The target was a nucleotide-binding universal stress protein of the UspA family, from Kineococcus.

Target sequence: MTVVVAYAPTPEGEAALEAGVEEAQRRGEDLFVLNAPAGAALAEKTYASPDQLEQVRRRLAGTAVRAQVVQRAGQGDTADVVVDALHELNASAVVVGHRRRTPVGKFLMGSAAQRIILDAPCPVISVKPALRG

Starting minibinder sequence: GPYYPPGANILYVDPELRKAGDLINAVEDEDTDELYLLVRKNGKLKAYSYDSVESFDSADELLDFVKSKDVPKERYDEVKKALQ

The predicted pose of the binder on its target:
């Protein structure tokens, strides 16, 4: 059985990763860390660079959790890519971070967390980053 | 229902809520980005957030709550339709 984390190199994505490790440990399950930015460019703040993904792999190697770190960039809307992966993996749960709005614009569509909550075939664990920083 | 204690920064959402038709929608406060799960279960209307649970005696009260969050019109209309 597999716990999935919707990961991004953002405060909310790091919170989701931390919670995902804890949840996989609690369940005695494998962890699948998925970075699914809608765009493939470094300018997109949800895009994890190869170095950032390798740092995540190193952090996970220091845990008892058996984990994979996978990127599916530019394959469509983030929530859709994540939900598809949940079906493919027959996931036991998905851990998502609560997004931060950009100061410039407001999106008329819901956040990835909001849409994963509405569409996921498994339990959703939605987390906010700790305020202490 | 899926809820962690206030201050936990975690919301647990069981897909059973969706299968039973109990999950009305999930909305975000326009100003704070706070996420609220809108639930109808056992004749009760509730809004779950990371640090609170609000209860409502009627659909109109829930709609007033959603309106106070200035959510996008499309999302508000979805909630209104689900409560009809």
């Amino acid at each position: 059985m597999t716990v999935v984390v919707a990961y991004a190199p953002t405060p909310e994505g790091e919170a989701a990763l931390e919670a995902g490790v804890e949840e996989a440990q609690r369940r005695g399950e494998d962890l699948f860390v998925l970075n699914a930015p809608a765009g493939a460019a470094l300018a997109e703040k949800t895009y994890a660079s190869p170095d950032q993904l390798e740092q995540v792999r190193r952090r996970l190697a220091g845990t008892a959790v058996r984990a994979q770190v996978v990127q599916r960039a530019g394959q469509g809307d983030t929530a859709d890519v994540v939900v598809d992966a949940l079906h493919e993996l027959n996931a036991s749960a998905v851990v998502v971070g609560h997004r931060r709005r950009t100061p410039v614009g407001k999106f008329l569509m819901g956040s990835a967390a909001q849409r994963i909550i509405l569409d996921a075939p498994c339990p959703v664990i939605s987390v906010k980053p700790a305020l202490r920083g | 229902g899926p809820y962690y204690p206030p201050g936990a920064n975690i919301l647990y959402v069981d897909p059973e809520l969706r299968k039973a038709g109990d999950l009305i929608n999930a909305v975000e406060d326009e100003d704070t980005d706070e996420l609220y799960l809108l639930v109808r279960k056992n004749g009760k209307l509730k809004a779950y957030s990371y640090d609170s649970v609000e209860s409502f005696d009627s659909a109109d009260e829930l709609l007033d709550f959603v309106k106070s969050k200035d959510v996008p019109k499309e999302r508000y209309d979805e909630v209104k339709k689900a409560l009809q």

All structures and effects on binding described here were computed, and none was measured.

The first candidate had lysine in place of the binder's Ile10. Computed against the parent sequence (the best design so far, here the starting one), the swap was flat for binding. Ile10, in the first strand, had rested against the target's Val127. Lysine kept that contact and added a salt bridge to the target's Glu22, but the new charge pair brought no evident gain, and isoleucine stayed.

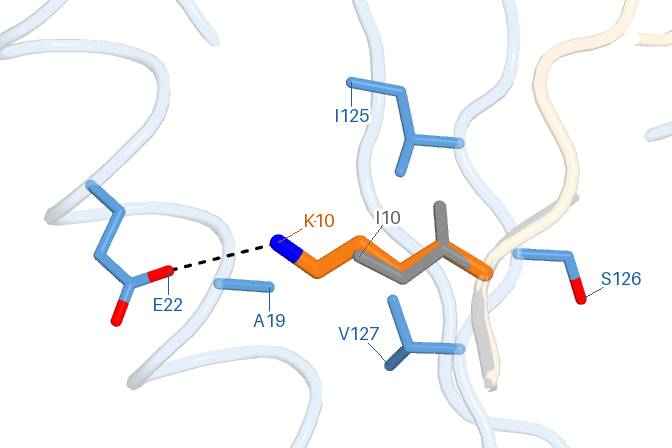
Lysine in place of Ile10 near the target's Glu22 and Val127, with the old side chain gray, the new one orange and target residues blue. Here and below, any dashes link polar atoms that lie close in one sampled model; some don't hold up in repeat predictions, and the text doesn't count them.

With valine in place of Leu11, one would expect the binder to hold the target more weakly than the parent sequence did. Both residues made the same backbone hydrogen bond from the first strand to the target's Ser126, so the contacts did not explain the loss. Leucine was retained.

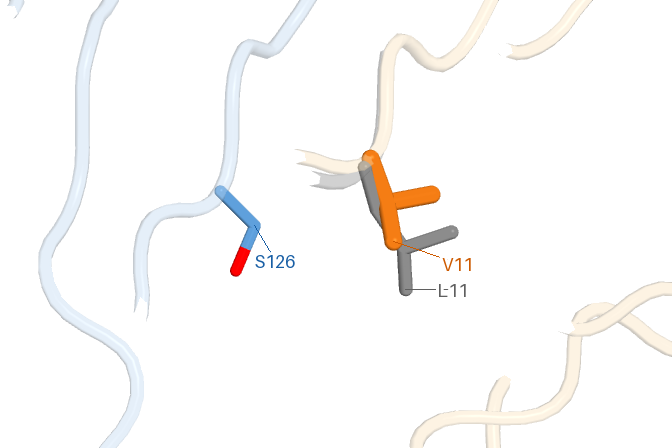
Valine in place of Leu11, with the target's Ser126.

For tryptophan in place of Glu30, the predicted effect on binding was essentially null. This loop residue had lain against the target's Lys106. Tryptophan did too, adding a backbone hydrogen bond to it, but the large ring earned no clear advantage and was not adopted.

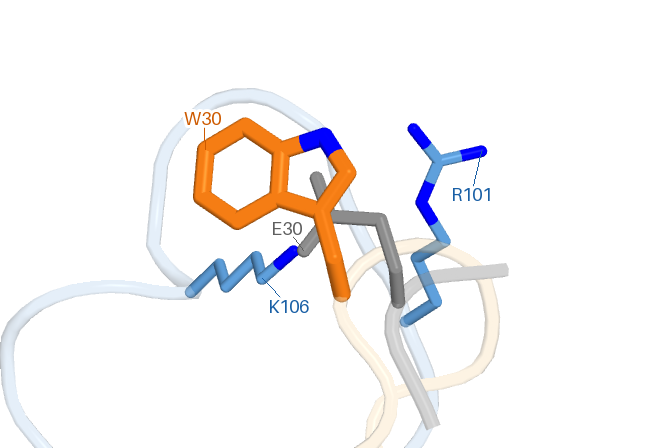
Tryptophan in place of Glu30, with the target's Arg101 and Lys106.

The form with glutamine in place of Glu30 was predicted to grip about as tightly as the parent sequence. Contact with the target's Lys106 survived removal of the negative charge, suggesting that the charge contributed little. Glu30 stayed.

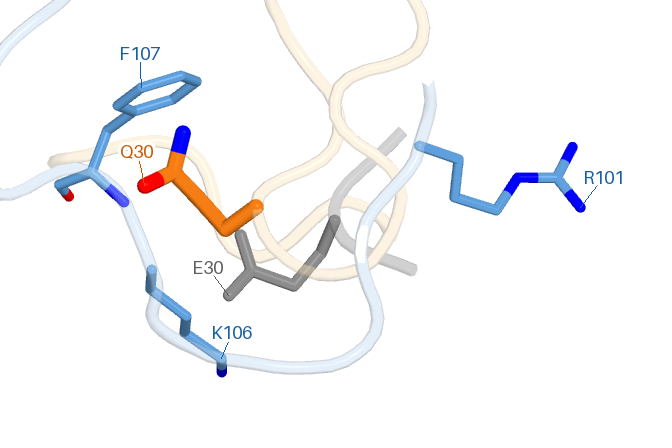
Glutamine in place of Glu30, with the target's Arg101, Lys106 and Phe107.

Glutamine in place of Tyr50, computed against the parent sequence, was negative for binding. From its loop, tyrosine had packed against the target's His98, Ser126, Val127 and Lys128 and hydrogen-bonded to Ser126. Glutamine made no lasting contact, and the binder's Glu28 and Asp33 lost their hydrogen bonds to the target's His98. New polar contacts elsewhere apparently could not replace the ring, and tyrosine was kept.

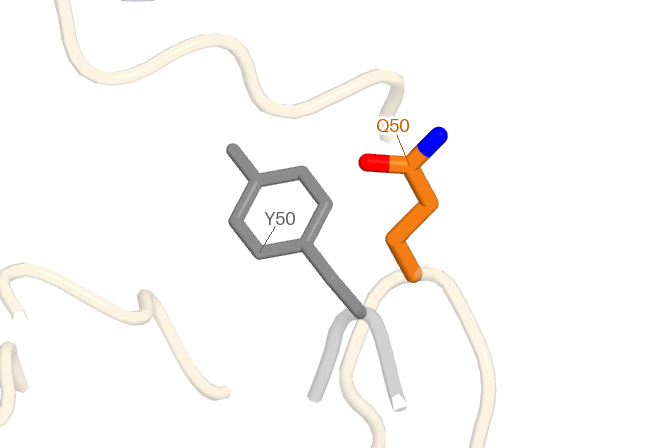
Glutamine in place of Tyr50, with the old binder overlaid on the new pose and no target residue near enough to draw.

With aspartate in place of Asn9, one would expect roughly unchanged binding. Either residue, in the loop before the first strand, touched the target's Lys128 and hydrogen-bonded to it backbone to backbone. That bond needs no particular side chain, which may explain the indifference. Asn9 remained.

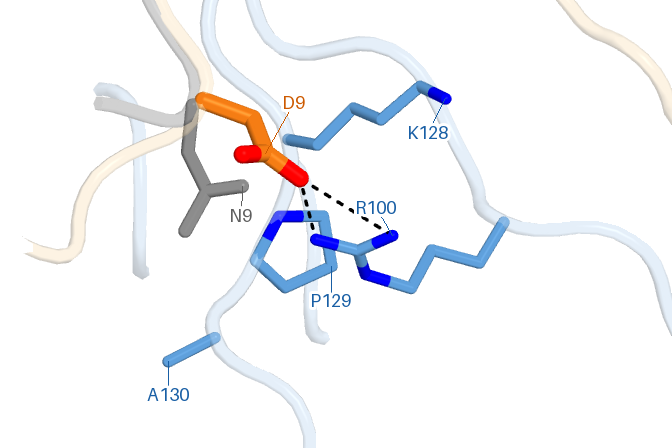
Aspartate in place of Asn9, with the target's Arg100 and Lys128.

The predicted effect of glutamate in place of Tyr50 was unfavorable. Although the target's Lys128 offered a positive charge, glutamate found no stable partner, and the tyrosine's contacts disappeared. The binder's Ala26 also lost its backbone hydrogen bond to the target's Gln114. As with glutamine, a flexible polar chain seemed a poor substitute for a broad ring, and the swap was dropped.

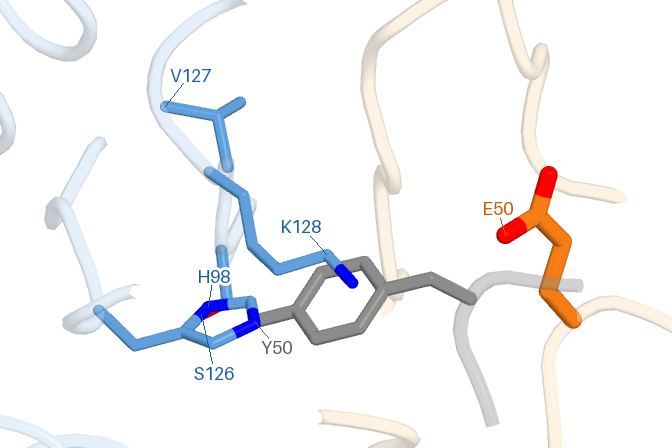
Glutamate in place of Tyr50, with the target's His98, Ser126, Val127 and Lys128.

The candidate with phenylalanine in place of Val13 gripped the target more tightly in the prediction. Valine, in the first strand, had touched the target's Ile117 and made a backbone hydrogen bond with Val124. Phenylalanine preserved both and also packed against Val124, probably filling hydrophobic space that valine left open. Elsewhere, the binder's Leu35 gained contact with the target's Ala113, while its Glu28 lost the hydrogen bond to His98. This became the parent sequence.

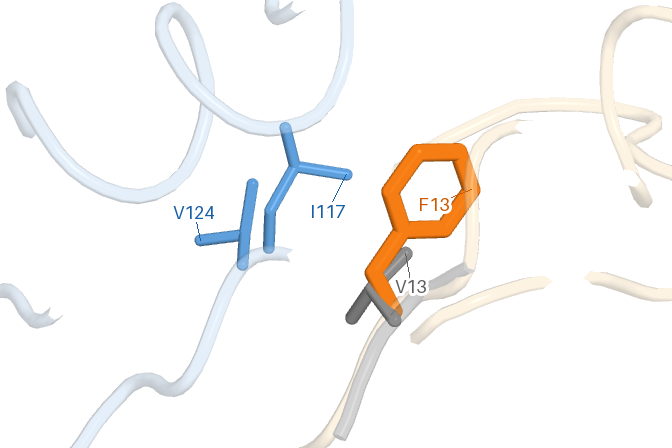
Phenylalanine in place of Val13, with the target's Ile117 and Val124.

Leucine in place of Pro15, computed against the new parent sequence, was strongly negative for binding. Both residues, in the first helix, lay against the target's Pro121, Cys122 and Pro123, so the local contacts gave no explanation. The binder's Asn9 lost a hydrogen bond to the target's Arg100, and its Leu35 left Ala113. Proline's rigidity may have helped to position this segment, and it was retained.

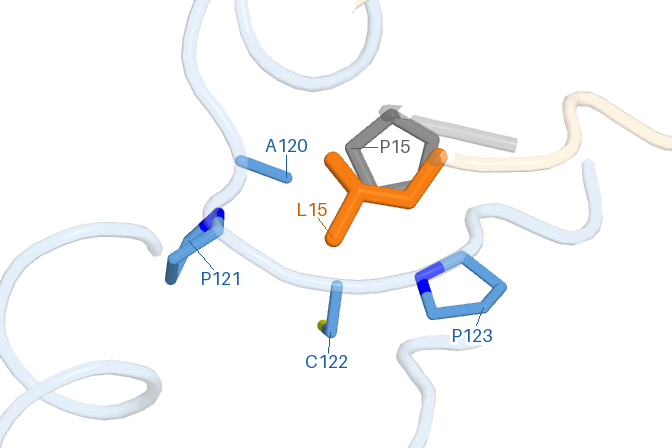
Leucine in place of Pro15, with the target's Pro121, Cys122 and Pro123.

With aspartate in place of Leu35, one would expect much weaker binding. Leucine, in the third strand, had sat against the target's Ala113 and Gln114; with aspartate, the complex could not be modelled with confidence. Burying a charge where a hydrocarbon had fitted was a plausible cause, though no reliable structure could show it. Leu35 stayed.

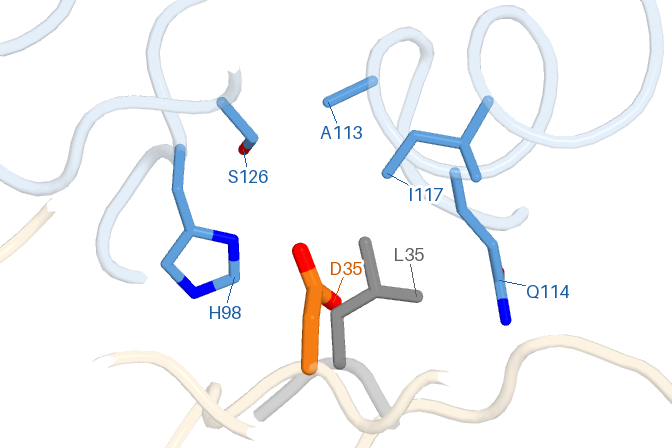
Aspartate in place of Leu35, with the target's His98, Ala113, Gln114 and Ile117.

For leucine in place of Arg18, the predicted effect was strongly unfavorable. From the first helix, arginine had hydrogen-bonded to the backbone of the target's Ile117, Leu118 and Ala120 and leaned on Asp119. This is where a target helix ends, and the exposed carbonyl oxygens at such an end suit a positively charged donor. Leucine, with no side-chain donor, only grazed Ala120 and was rejected.

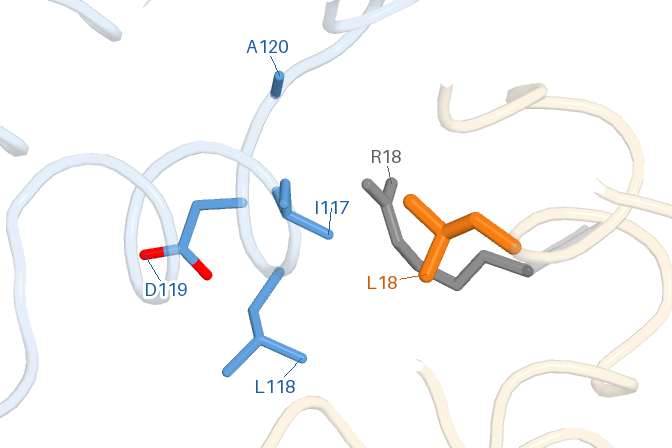
Leucine in place of Arg18, with the target's Ile117, Leu118, Asp119 and Ala120.

The form with asparagine in place of Tyr50 was predicted to grip far less tightly than the parent sequence. The short amide held no persistent contact, and the binder shifted on the target. Its Asn9 and Leu11 lost their backbone hydrogen bonds to the target's Lys128 and Ser126, suggesting that the tyrosine helped keep the strands paired. Tyr50 was kept.

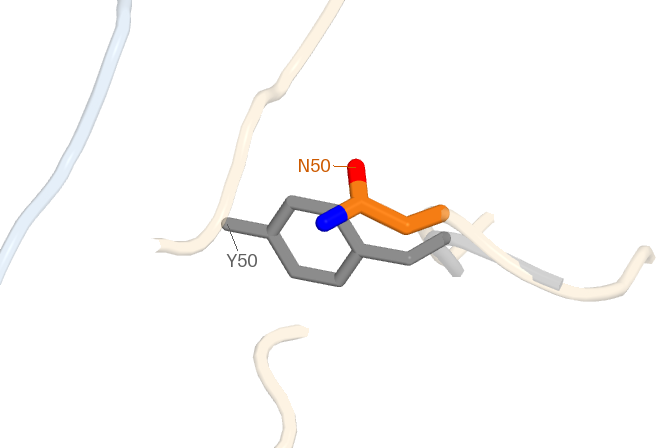
Asparagine in place of Tyr50, with the old binder superposed on the new pose and no target residue within drawing range.

Phenylalanine in place of Arg18, computed against the parent sequence, was strongly negative for binding. The ring could not reproduce arginine's hydrogen bonds and settled on no target residue. The binder's Phe13 and Pro15 also lost packing against the target's Val124 and Pro121, respectively. Together with leucine, this implied that hydrophobic bulk could not replace the polar anchor, and Arg18 remained.

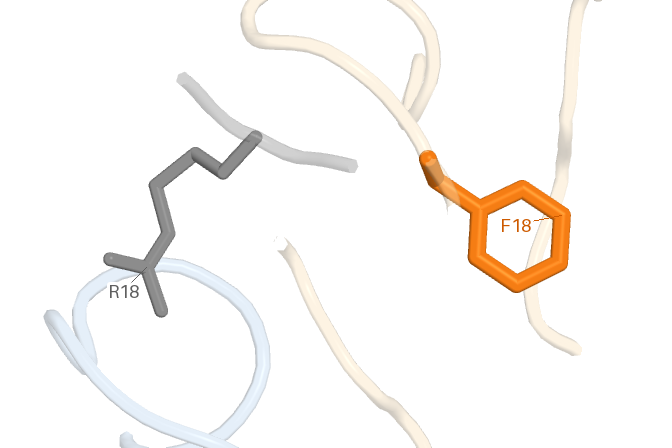
Phenylalanine in place of Arg18, with the old binder laid over the new pose and no target residue close enough to show.

With methionine in place of Ala26, one would expect weaker binding. Alanine, in the second strand, had touched the target's Leu118 and made a backbone hydrogen bond to Gln114. Methionine packed against Gln114, Ile117 and Leu118 but gave up that bond, and the binder's Glu28 traded its packing on the target's Ser111 and Gln114 for a hydrogen bond to Gln114. The longer chain may have held the strand away from the target helix. Alanine stayed.

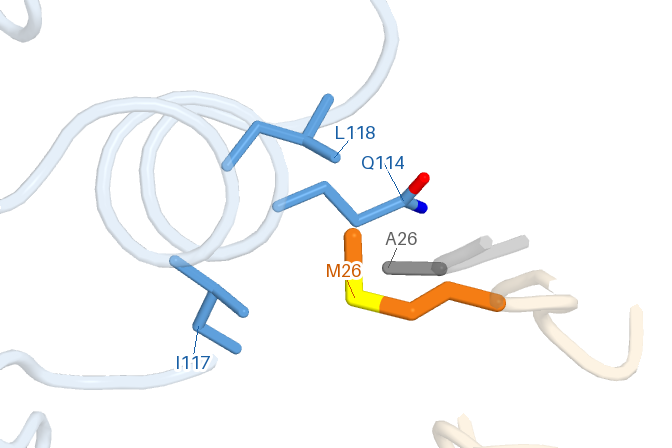
Methionine in place of Ala26, with the target's Gln114, Ile117 and Leu118.

The predicted effect of tyrosine in place of Glu28 was favorable. Glutamate, also in the second strand, had hydrogen-bonded to the target's Ser111 and touched Ser111 and Gln114. Tyrosine gave up the hydrogen bond and lay across His98, Gly110 and Ser111. A flat ring probably suited this surface, where glycine leaves the backbone exposed. The swap joined Phe13 in the parent sequence.

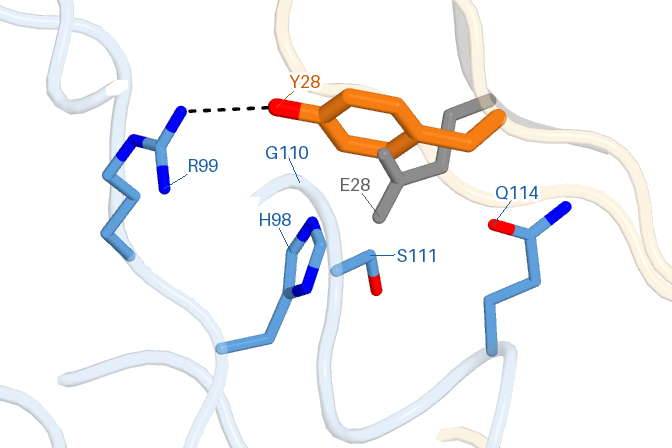
Tyrosine in place of Glu28, with the target's His98, Gly110, Ser111 and Gln114.

The candidate with phenylalanine in place of Leu23 was modelled as gripping more tightly than the parent sequence. From its loop, leucine had only brushed the target's Leu118. Phenylalanine packed against it, and the binder's Ala26 gained contact with the target's Ile117. Better coverage of this hydrophobic patch was the likely benefit, and Phe23 was carried forward.

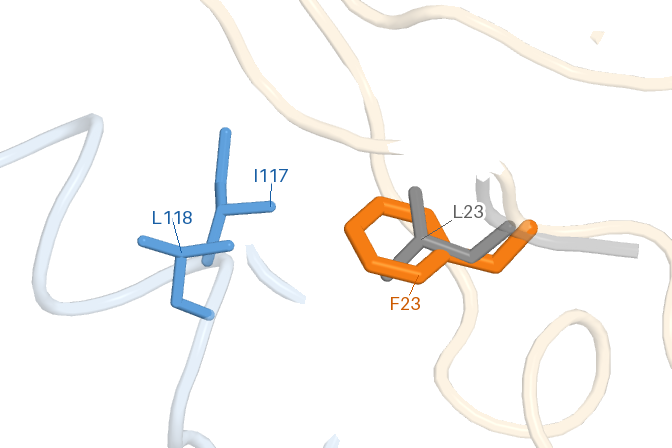
Phenylalanine in place of Leu23, with the target's Ile117 and Leu118.

Leucine in place of Tyr50, computed against the updated parent sequence, was strongly negative for binding. Leucine still reached the target's His98 and Lys128, but lost the packing on Ser126 and Val127 and the hydrogen bond to Ser126. The binder's Tyr28 also moved from the target's His98 and Ser111 onto Phe107. Hydrophobicity alone seemed insufficient, so tyrosine stayed; no swap here had separated the value of its ring from that of its hydroxyl.

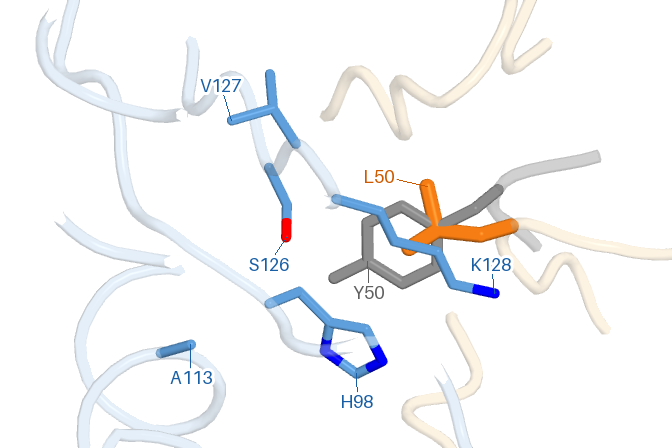
Leucine in place of Tyr50, with the target's His98, Ser126, Val127 and Lys128.

With arginine in place of Leu11, one would expect far weaker binding. The backbone hydrogen bond to the target's Ser126 persisted, and the binder's Asp51 gained a salt bridge to the target's Lys128. However, the binder's Pro15 and Ala26 came away from the target's Pro121 and Ile117, respectively. The cost appeared to be indirect, and the swap was discarded.

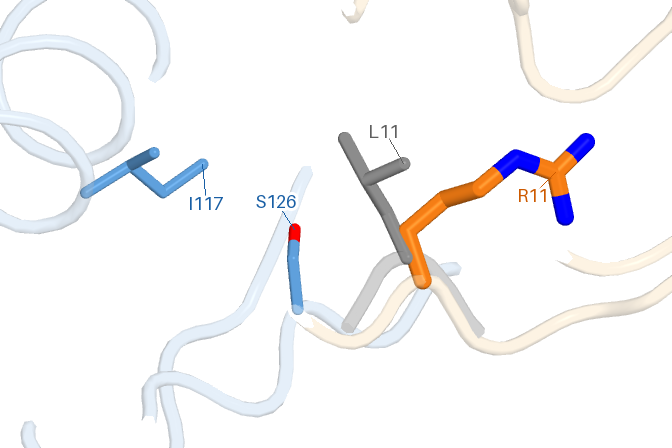
Arginine in place of Leu11, with the target's Ile117 and Ser126.

For lysine in place of Leu11, the predicted effect was strongly unfavorable. Again the backbone bond to the target's Ser126 held, while the binder's Phe13 and Pro15 lost packing on the target's Val124 and Pro121. Since valine, arginine and lysine all fell short, leucine's particular size and hydrophobicity may have supported the surrounding structure, though its direct contacts did not show this. Leu11 was kept.

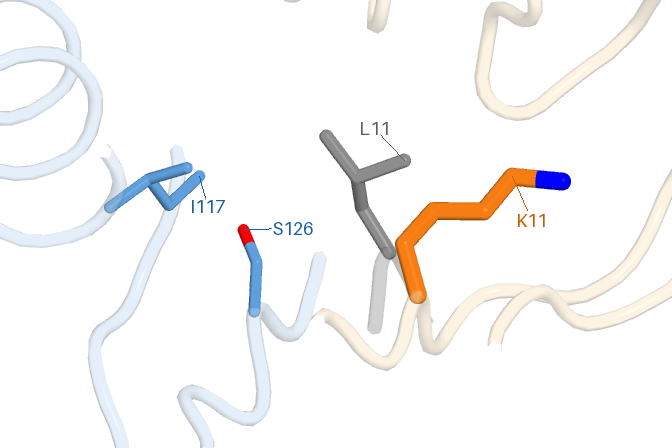
Lysine in place of Leu11, with the target's Ile117 and Ser126.

The best design overall carried phenylalanine in place of Val13, phenylalanine in place of Leu23 and tyrosine in place of Glu28. It was predicted to bind far better than the starting design, with a confidently modelled interface.

Final sequence: GPYYPPGANILYFDPELRKAGDFINAVYDEDTDELYLLVRKNGKLKAYSYDSVESFDSADELLDFVKSKDVPKERYDEVKKALQ

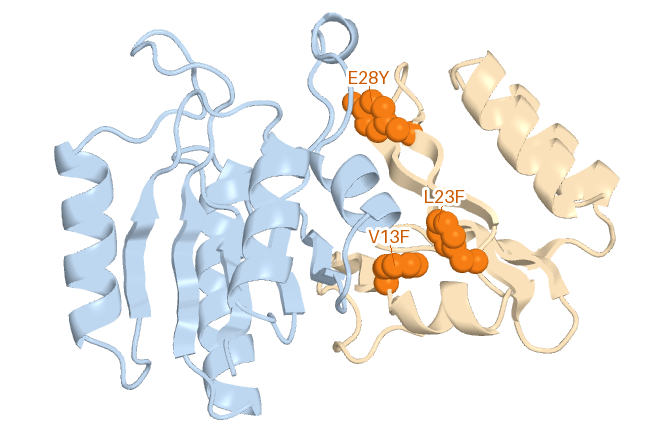
The final complex, with the target pale blue, the binder pale orange and the side chains that differ from the start as orange spheres.

The predictions favored a binder that paired its backbone, at Asn9, Leu11 and Phe13, with the target's Val124 to Lys128 and placed aromatic rings around that pairing. The binder's Phe13 covered the target's Ile117 and Val124, its Phe23 covered Leu118, its Tyr28 lay over His98 and Gly110 to Ser111, and its Tyr50 bridged His98 and Ser126 to Lys128. They also favored arginine at binder position 18 to hydrogen-bond with the end of the target helix, proline at 15, leucine at 11 and 35, and a small residue at 26. Binder positions 9, 10 and 30 tolerated the swaps tried without benefiting. The changes they disfavored were charge at 11 or 35, shortening Leu11 to valine, hydrophobic replacement of Arg18, leucine at 15, extra bulk at 26 and loss of the tyrosine at 50.